A minibinder against a bacterial pyrophosphokinase

The surface considered here belongs to 2-amino-4-hydroxy-6-hydroxymethyldihydropteridine pyrophosphokinase, a folate-synthesis enzyme from Gammaproteobacteria. It consists of two helical stretches and their adjoining loops, where acidic and polar side chains mingle with nonpolar ones.

The target sequence is: MTRCYIGLGSNLADPAGQLRSALDAMAEIAHTQLVESSPFYTSAPVGPGEQPDYVNAVAALDTDLSPEALLDALQSIENVHGRERTVRWGARTLDLDVLLFGNQTLETDRLSVPHPRIPERNFVLVPLADVAPDLVMPDGTPLRALLDQCPANRLHRL

The binder has 68 residues and three helices, and starts as: QKYYSLEEMKRFYEEAAKLAPEPEFERAYKRFLARLEKASDEESVNRAFIIFLVAVYTAVRAAEEEQQ

Folding the sequences together gives this model.
């Protein structure tokens, strides 16, 4: 099995409930085991058009799926959780992102691994450190170094 | 969140039984029934079904990938 890390976020009604439901669904992905999940965190909205606060977490999975098959599974979880709701500018009620897939570096039409925004987002880096404190990125960069360099954003454990 | 009717659930079950590998289907269905036993309202029934959908869909997709 390959260790992978999934970023979770939700920004509409009962976002913590949506993350719990998504974690339950991830535990049922074929050929995959949910190893652990981080605490939930809130982050501030950003940008000129206001958005509700996101609740964020990270999950650790062990999988025998390919990266593309895992992405298909995660997209099916997103689809069944949020397709029936109206959201502005394509925002989803649930976002599931492949952050890391073993030590692989992948760039395809559908998938970039490591996820390119990991170094920029404390709402990813903090919960990722909760489940993988000794993580080293495929390029050799320790997760701790990314945390030290990340721009300050307000982040609150729930 | 999308809600599924009993007829949609029955139709999915029939198609899933044909497409998913038997061990993965049986595991997913057993877990679905266990969640239904604990379900107390329409929302929890629907959530149990959504989780079953994901388990079967990913098993079918994994089996298709092995054929490629």
């Amino acid at each position: 099995m390959t260790r992978c890390y999934i970023g979770l976020g939700s920004n509409l009604a009962d976002p913590a409930g949506q993350l719990r439901s998504a974690l339950d669904a991830m535990a049922e992905i074929a050929h995959t085991q949910l190893v652990e999940s981080s605490p939930f965190y809130t982050s501030a909205p950003v940008g000129p058009g206001e958005q509700p606060d996101y609740v964020n977490a990270v999950a650790a999975l062990d999988t025998d799926l390919s990266p593309e098959a895992l992405l298909d599974a995660l997209q099916s979880i997103e689809n069944v959780h949020g397709r029936e709701r109206t959201v502005r500018w394509g925002a989803r009620t649930l976002d599931l992102d492949v952050l890391l897939f073993g030590n692989q570096t992948l760039e395809t039409d559908r998938l970039s691994v490591p996820h390119p925004r990991i170094p920029e987002r404390n709402f990813v880096l903090v919960p990722l450190a909760d489940v993988a404190p000794d993580l080293v990125m495929p390029d050799g960069t320790p997760l701790r170094a990314l945390l030290d360099q990340c721009p300050a954003n307000r982040l609150h454990r729930l | 969140q999308k809600y599924y009717s009993l007829e949609e659930m029955k139709r999915f079950y029939e198609e899933a039984a044909k497409l998913a590998p038997e061990p993965e289907f049986e595991r997913a269905y057993k877990r679905f029934l266990a969640r239904l036993e604990k379900a107390s309202d329409e929302e929890s029934v629907n959530r149990a079904f959504i989780i079953f959908l994901v388990a079967v869909y990913t098993a079918v997709r994994a089996a298709e990938e092995e054929q490629q």

All structures and binding effects described here come from computation, and none is measured in a laboratory. Each variant is built on and compared with the template, the best design so far. Substitutions are always in the binder.

The first substitution is T58->V, in helix 3. The starting design has no reliable placement on the target, so its residues have no assignable contacts. The variant shows reduced predicted binding. Valine exchanges a hydroxyl for a methyl group, but the placement stays uncertain and offers no explanation.

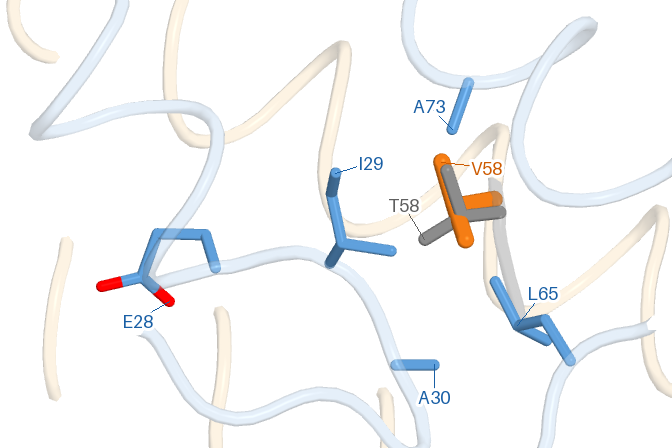
T58->V near target E28, I29 and A30, with the old side chain gray, the new one orange and target residues blue. In every panel, a dashed line is a polar contact in that particular model; the text goes by what most predictions agree on, which may be fewer bonds.

A55->T enlarges another helix 3 residue with no known partner. On this prediction, it would make binding weaker. The binder still has no settled position, though threonine's lower preference for helices may contribute.

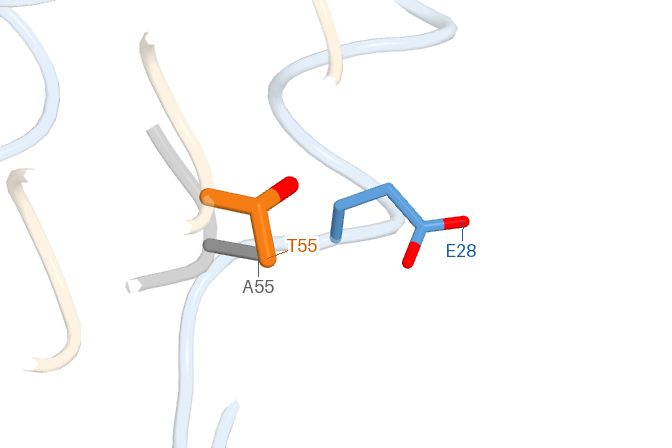
A55->T with target E28.

V54->K puts a charge in place of a nonpolar helix 3 residue, also without assigned contacts. The variant is predicted to leave the binder less able to bind. Its modelled placement is too doubtful to supply a reason.

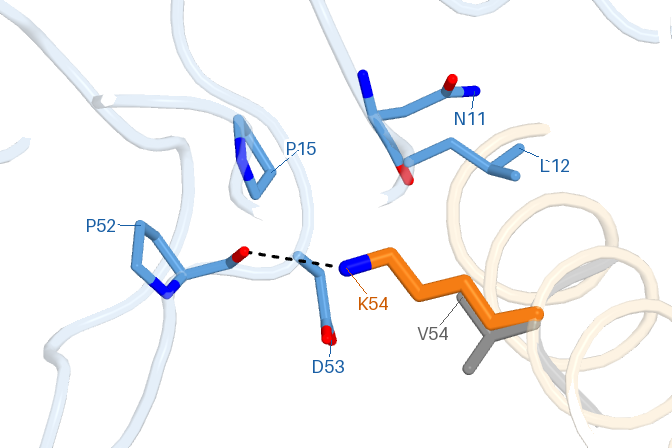
V54->K near target N11, L12 and D53, with the old binder laid onto the new pose.

R35->K in helix 2 comes together with V54->W, and neither old residue has a defined partner. Binding is computed to weaken relative to the template. No dependable complex emerges, and the two effects cannot be separated.

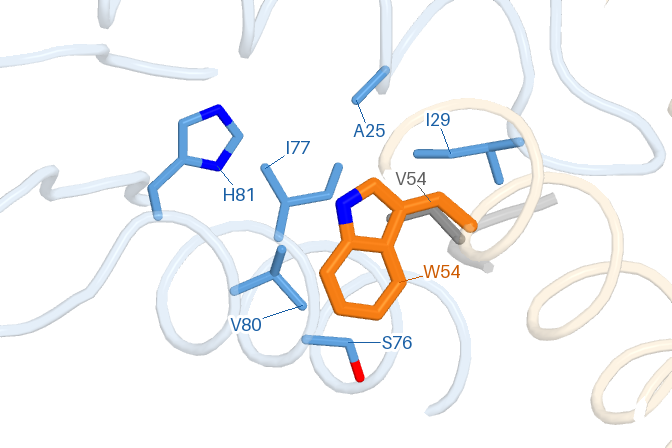
V54->W with target A25, I29, I77 and V80.

Y3->R replaces a tyrosine of unknown contacts in the binder's N-terminal loop. The variant shows greatly improved predicted binding and becomes the template. The binder now has a definable interface, yet its R3 makes no lasting contact with the target, so the benefit is presumably indirect.

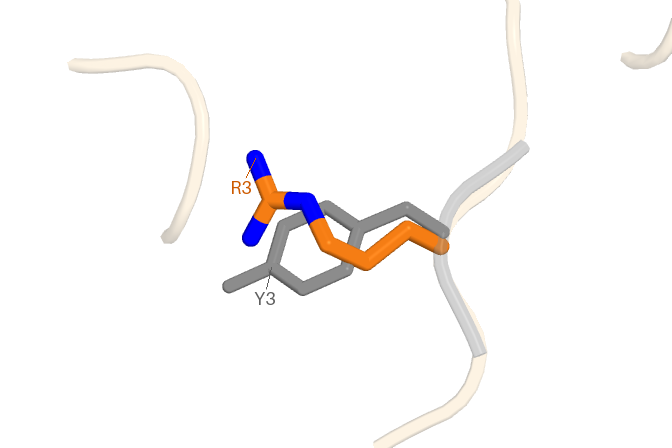
Y3->R, with no target residue close enough to draw.

I50->R changes a helix 3 isoleucine that rests against target V80. On this prediction, binding would be weaker. Arginine still meets V80, and binder Y57 gains contact with target D72, but binder Q1 loses its hydrogen bond to target S21 and binder K2 its packing against V80. The long, charged side chain probably disturbs the N-terminal loop.

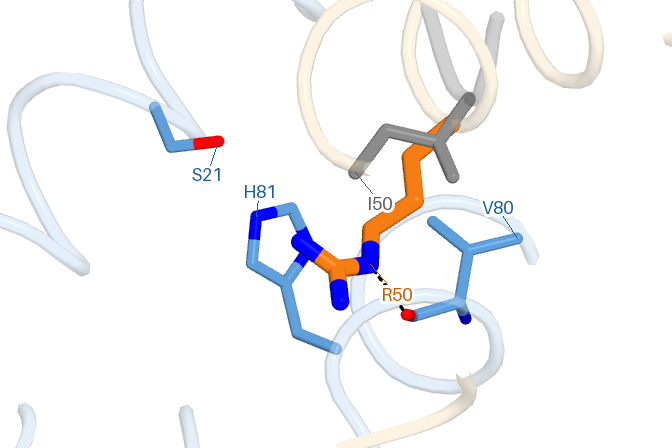
I50->R with target S21, V80 and H81.

R27->L removes a helix 2 arginine that forms a salt bridge with target E28. The variant is expected to be far less able to bind. It has no reliable placement, which suggests that this charge pair, impossible for leucine, helps to orient the present template.

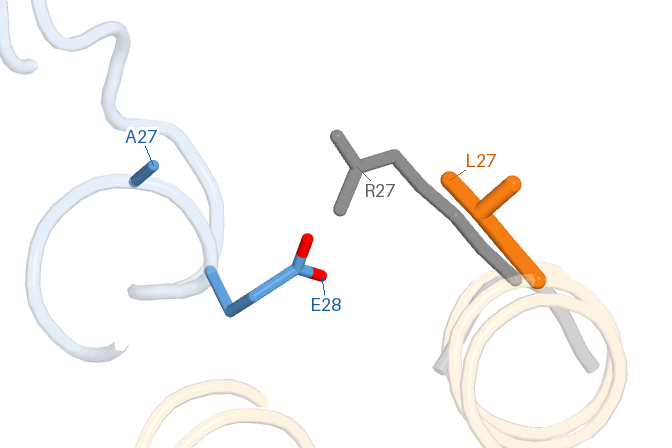
R27->L with target A27 and E28.

A55->S adds a hydroxyl to an alanine lying against target E28. The prediction is for much weaker binding than the template's, and the binder loses its defined position. Since threonine also fares worse here, the site seems to suit a small, nonpolar residue that favors a helix.

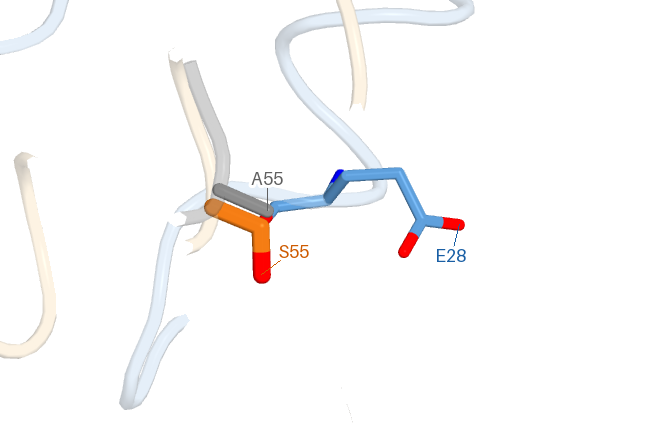
A55->S with target E28.

E15->S in helix 1 is paired with R47->Q in helix 3. The glutamate has no persistent target contact, and the arginine only grazes target S21. The variant shows improved predicted binding, and both substitutions enter the template. Neither new residue holds a contact in this model, so the gain is unexplained and cannot be assigned to either alone.

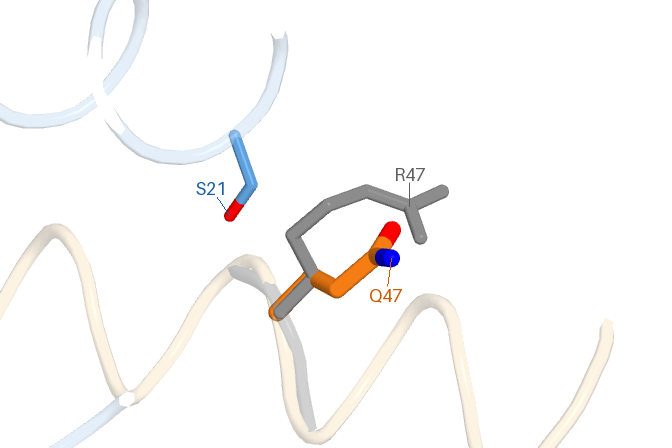
R47->Q with target S21.

K2->Q alters a loop residue that lies against target V80 and shares a backbone-to-backbone hydrogen bond with it. On this prediction, the change would weaken binding. Glutamine keeps both interactions, so the cost may come from losing a positive charge near an acidic surface.

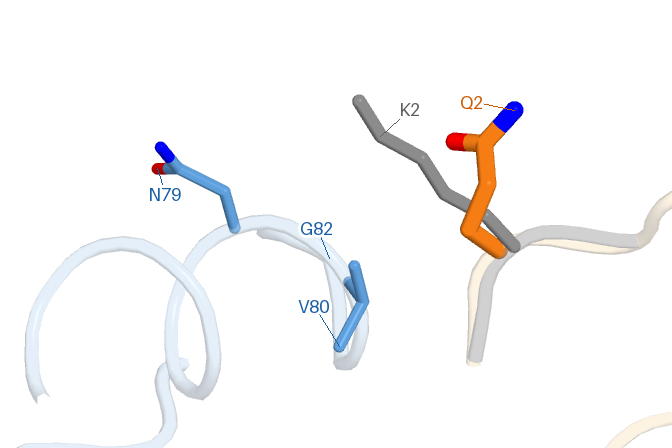
K2->Q with target N79, V80 and G82.

I50->R recurs on the updated template, where the isoleucine still touches target V80. The binder is again predicted to be less able to bind. Arginine retains that contact, binder Q1 meets target H81, and binder Q47 hydrogen-bonds to the backbone of target S21. These additions may not repay the cost of placing a charge against nonpolar V80.

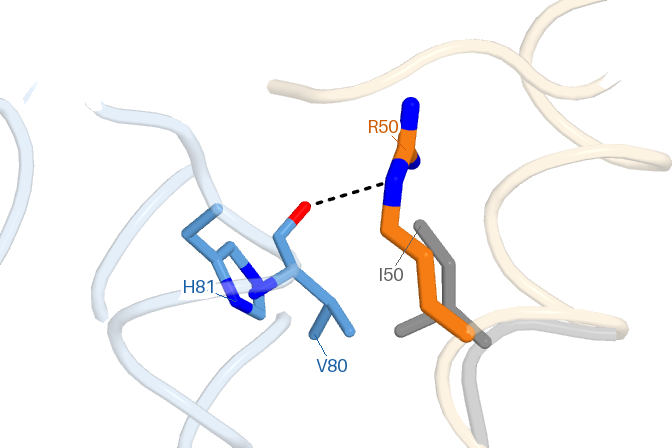
I50->R with target V80 and H81.

R31->K changes a helix 2 arginine that both leans on target E28 and forms a salt bridge with it. Computed binding is about the same, and the template stands. Lysine keeps both interactions, although binder R27 loses its own bridge to E28. Either cation appears adequate at position 31.

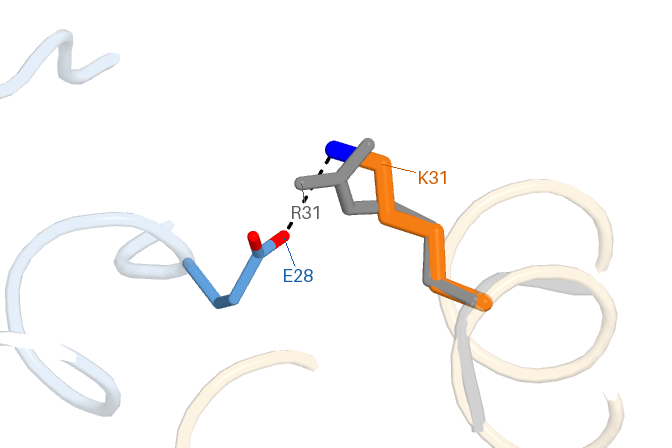
R31->K with target E28.

T58->S removes a methyl group from a threonine that touches target I29 and A73 and hydrogen-bonds to the backbone of target A30. The variant shows greatly improved predicted binding and becomes the template. Serine gives up A73 but keeps I29 and the hydrogen bond, while binder R61 gains contact with target D72. The smaller residue may let helix 3 settle better while retaining the hydroxyl, whereas the earlier valine keeps the bulk and lacks the hydroxyl.

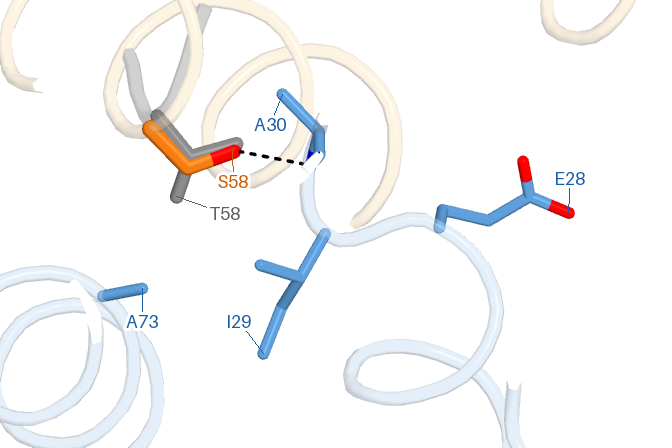
T58->S with target I29, A30 and A73.

R31->H and S58->Q together alter the arginine paired with target E28 and the serine held against target I29 and A30. On this prediction, they would make binding far weaker. No trustworthy placement remains. Mostly neutral histidine could forfeit the salt bridge, and glutamine could be too long for the serine's site, but neither is tested alone.

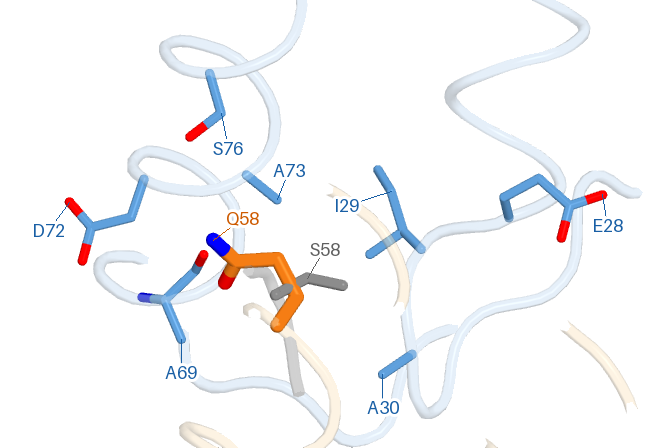
S58->Q with target I29, A30, D72 and A73.

K10->R exchanges cations at a helix 1 position with no regular target contact. The binder is expected to be about as able to bind, and the template is kept. Arginine finds no partner either, consistent with a position outside the interface.

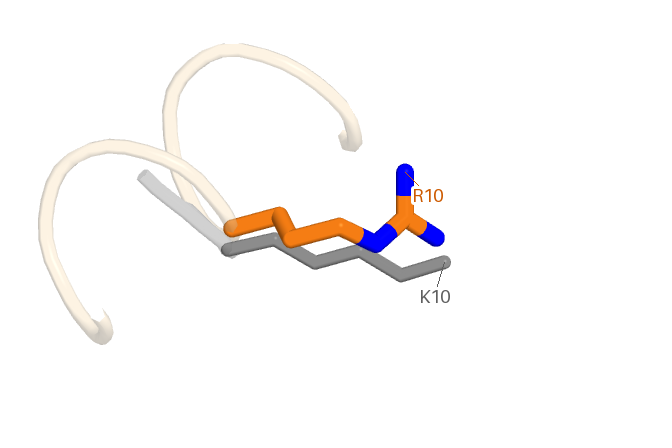
K10->R, with no target residue close enough to draw.

I50->F puts an aromatic ring in place of the isoleucine beside target V80. Predicted binding weakens relative to the template. Phenylalanine reaches target A25, I77 and H81 as well as V80, but binder Q1 loses its hydrogen bond to target S21 and binder K2 its packing against V80. The larger side chain seems to gain its contacts at the loop's expense.

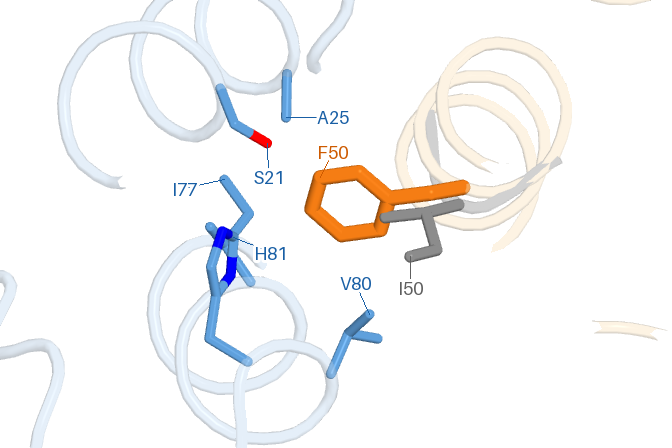
I50->F with target A25, I77, V80 and H81.

R31->K returns on the template carrying S58, with the arginine still packed against and charge-paired with target E28. The variant shows essentially unchanged predicted binding and is not carried forward. Lysine preserves both interactions, again suggesting that charge matters more here than exact shape.

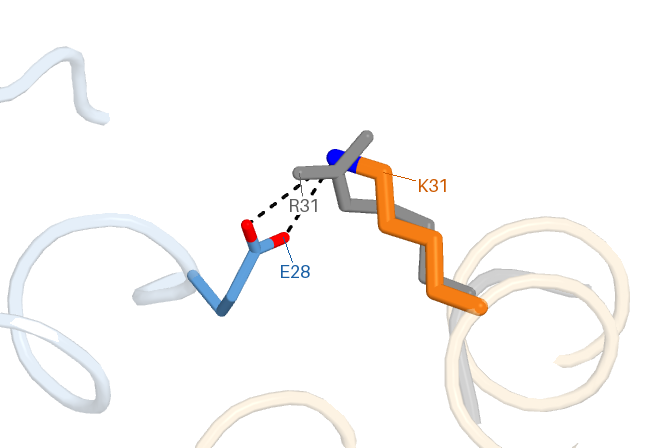
R31->K with target E28.

The best design overall carries Y3->R, E15->S, R47->Q and T58->S. It is predicted to bind far better than the starting design, through a confidently modelled interface.

Its sequence is: QKRYSLEEMKRFYESAAKLAPEPEFERAYKRFLARLEKASDEESVNQAFIIFLVAVYSAVRAAEEEQQ

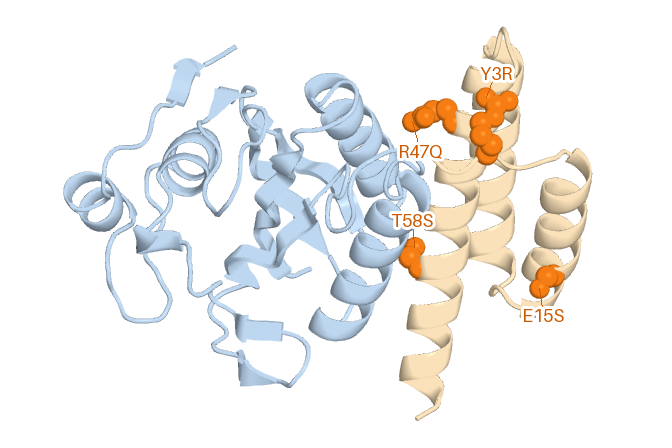
The final complex, with the target pale blue, the binder pale orange and side chains that differ from the start as orange spheres.

Against this target, the predictions favor a helix that lays nonpolar side chains across the patch. Binder I50 covers target V80, I51 meets target D24, A25 and E28, V54 meets target I77, and A55 fits against target E28, while binder Y57 lies on target D72 and S76. Position 58 does best with serine, a small residue able to hydrogen-bond to the backbone of target A30.

Around this core, the models favor cations facing the target's acids: arginine or lysine at binder position 31 and arginine at 35 for target E28, and binder R61 for target D72. Binder R27 is worth keeping although its bridge is absent from the final model, and R3 is favored without a direct contact. At the edges, binder Q1 and, in the final model, Q47 hydrogen-bond to target S21, binder K2 holds target V80, and binder E65 hydrogen-bonds to target S66. The predictions argue against bulky or charged replacements at position 50, lysine at 54, hydroxyl-bearing residues at 55, side chains larger than serine at 58, and loss of the positive charge at 2 or 27.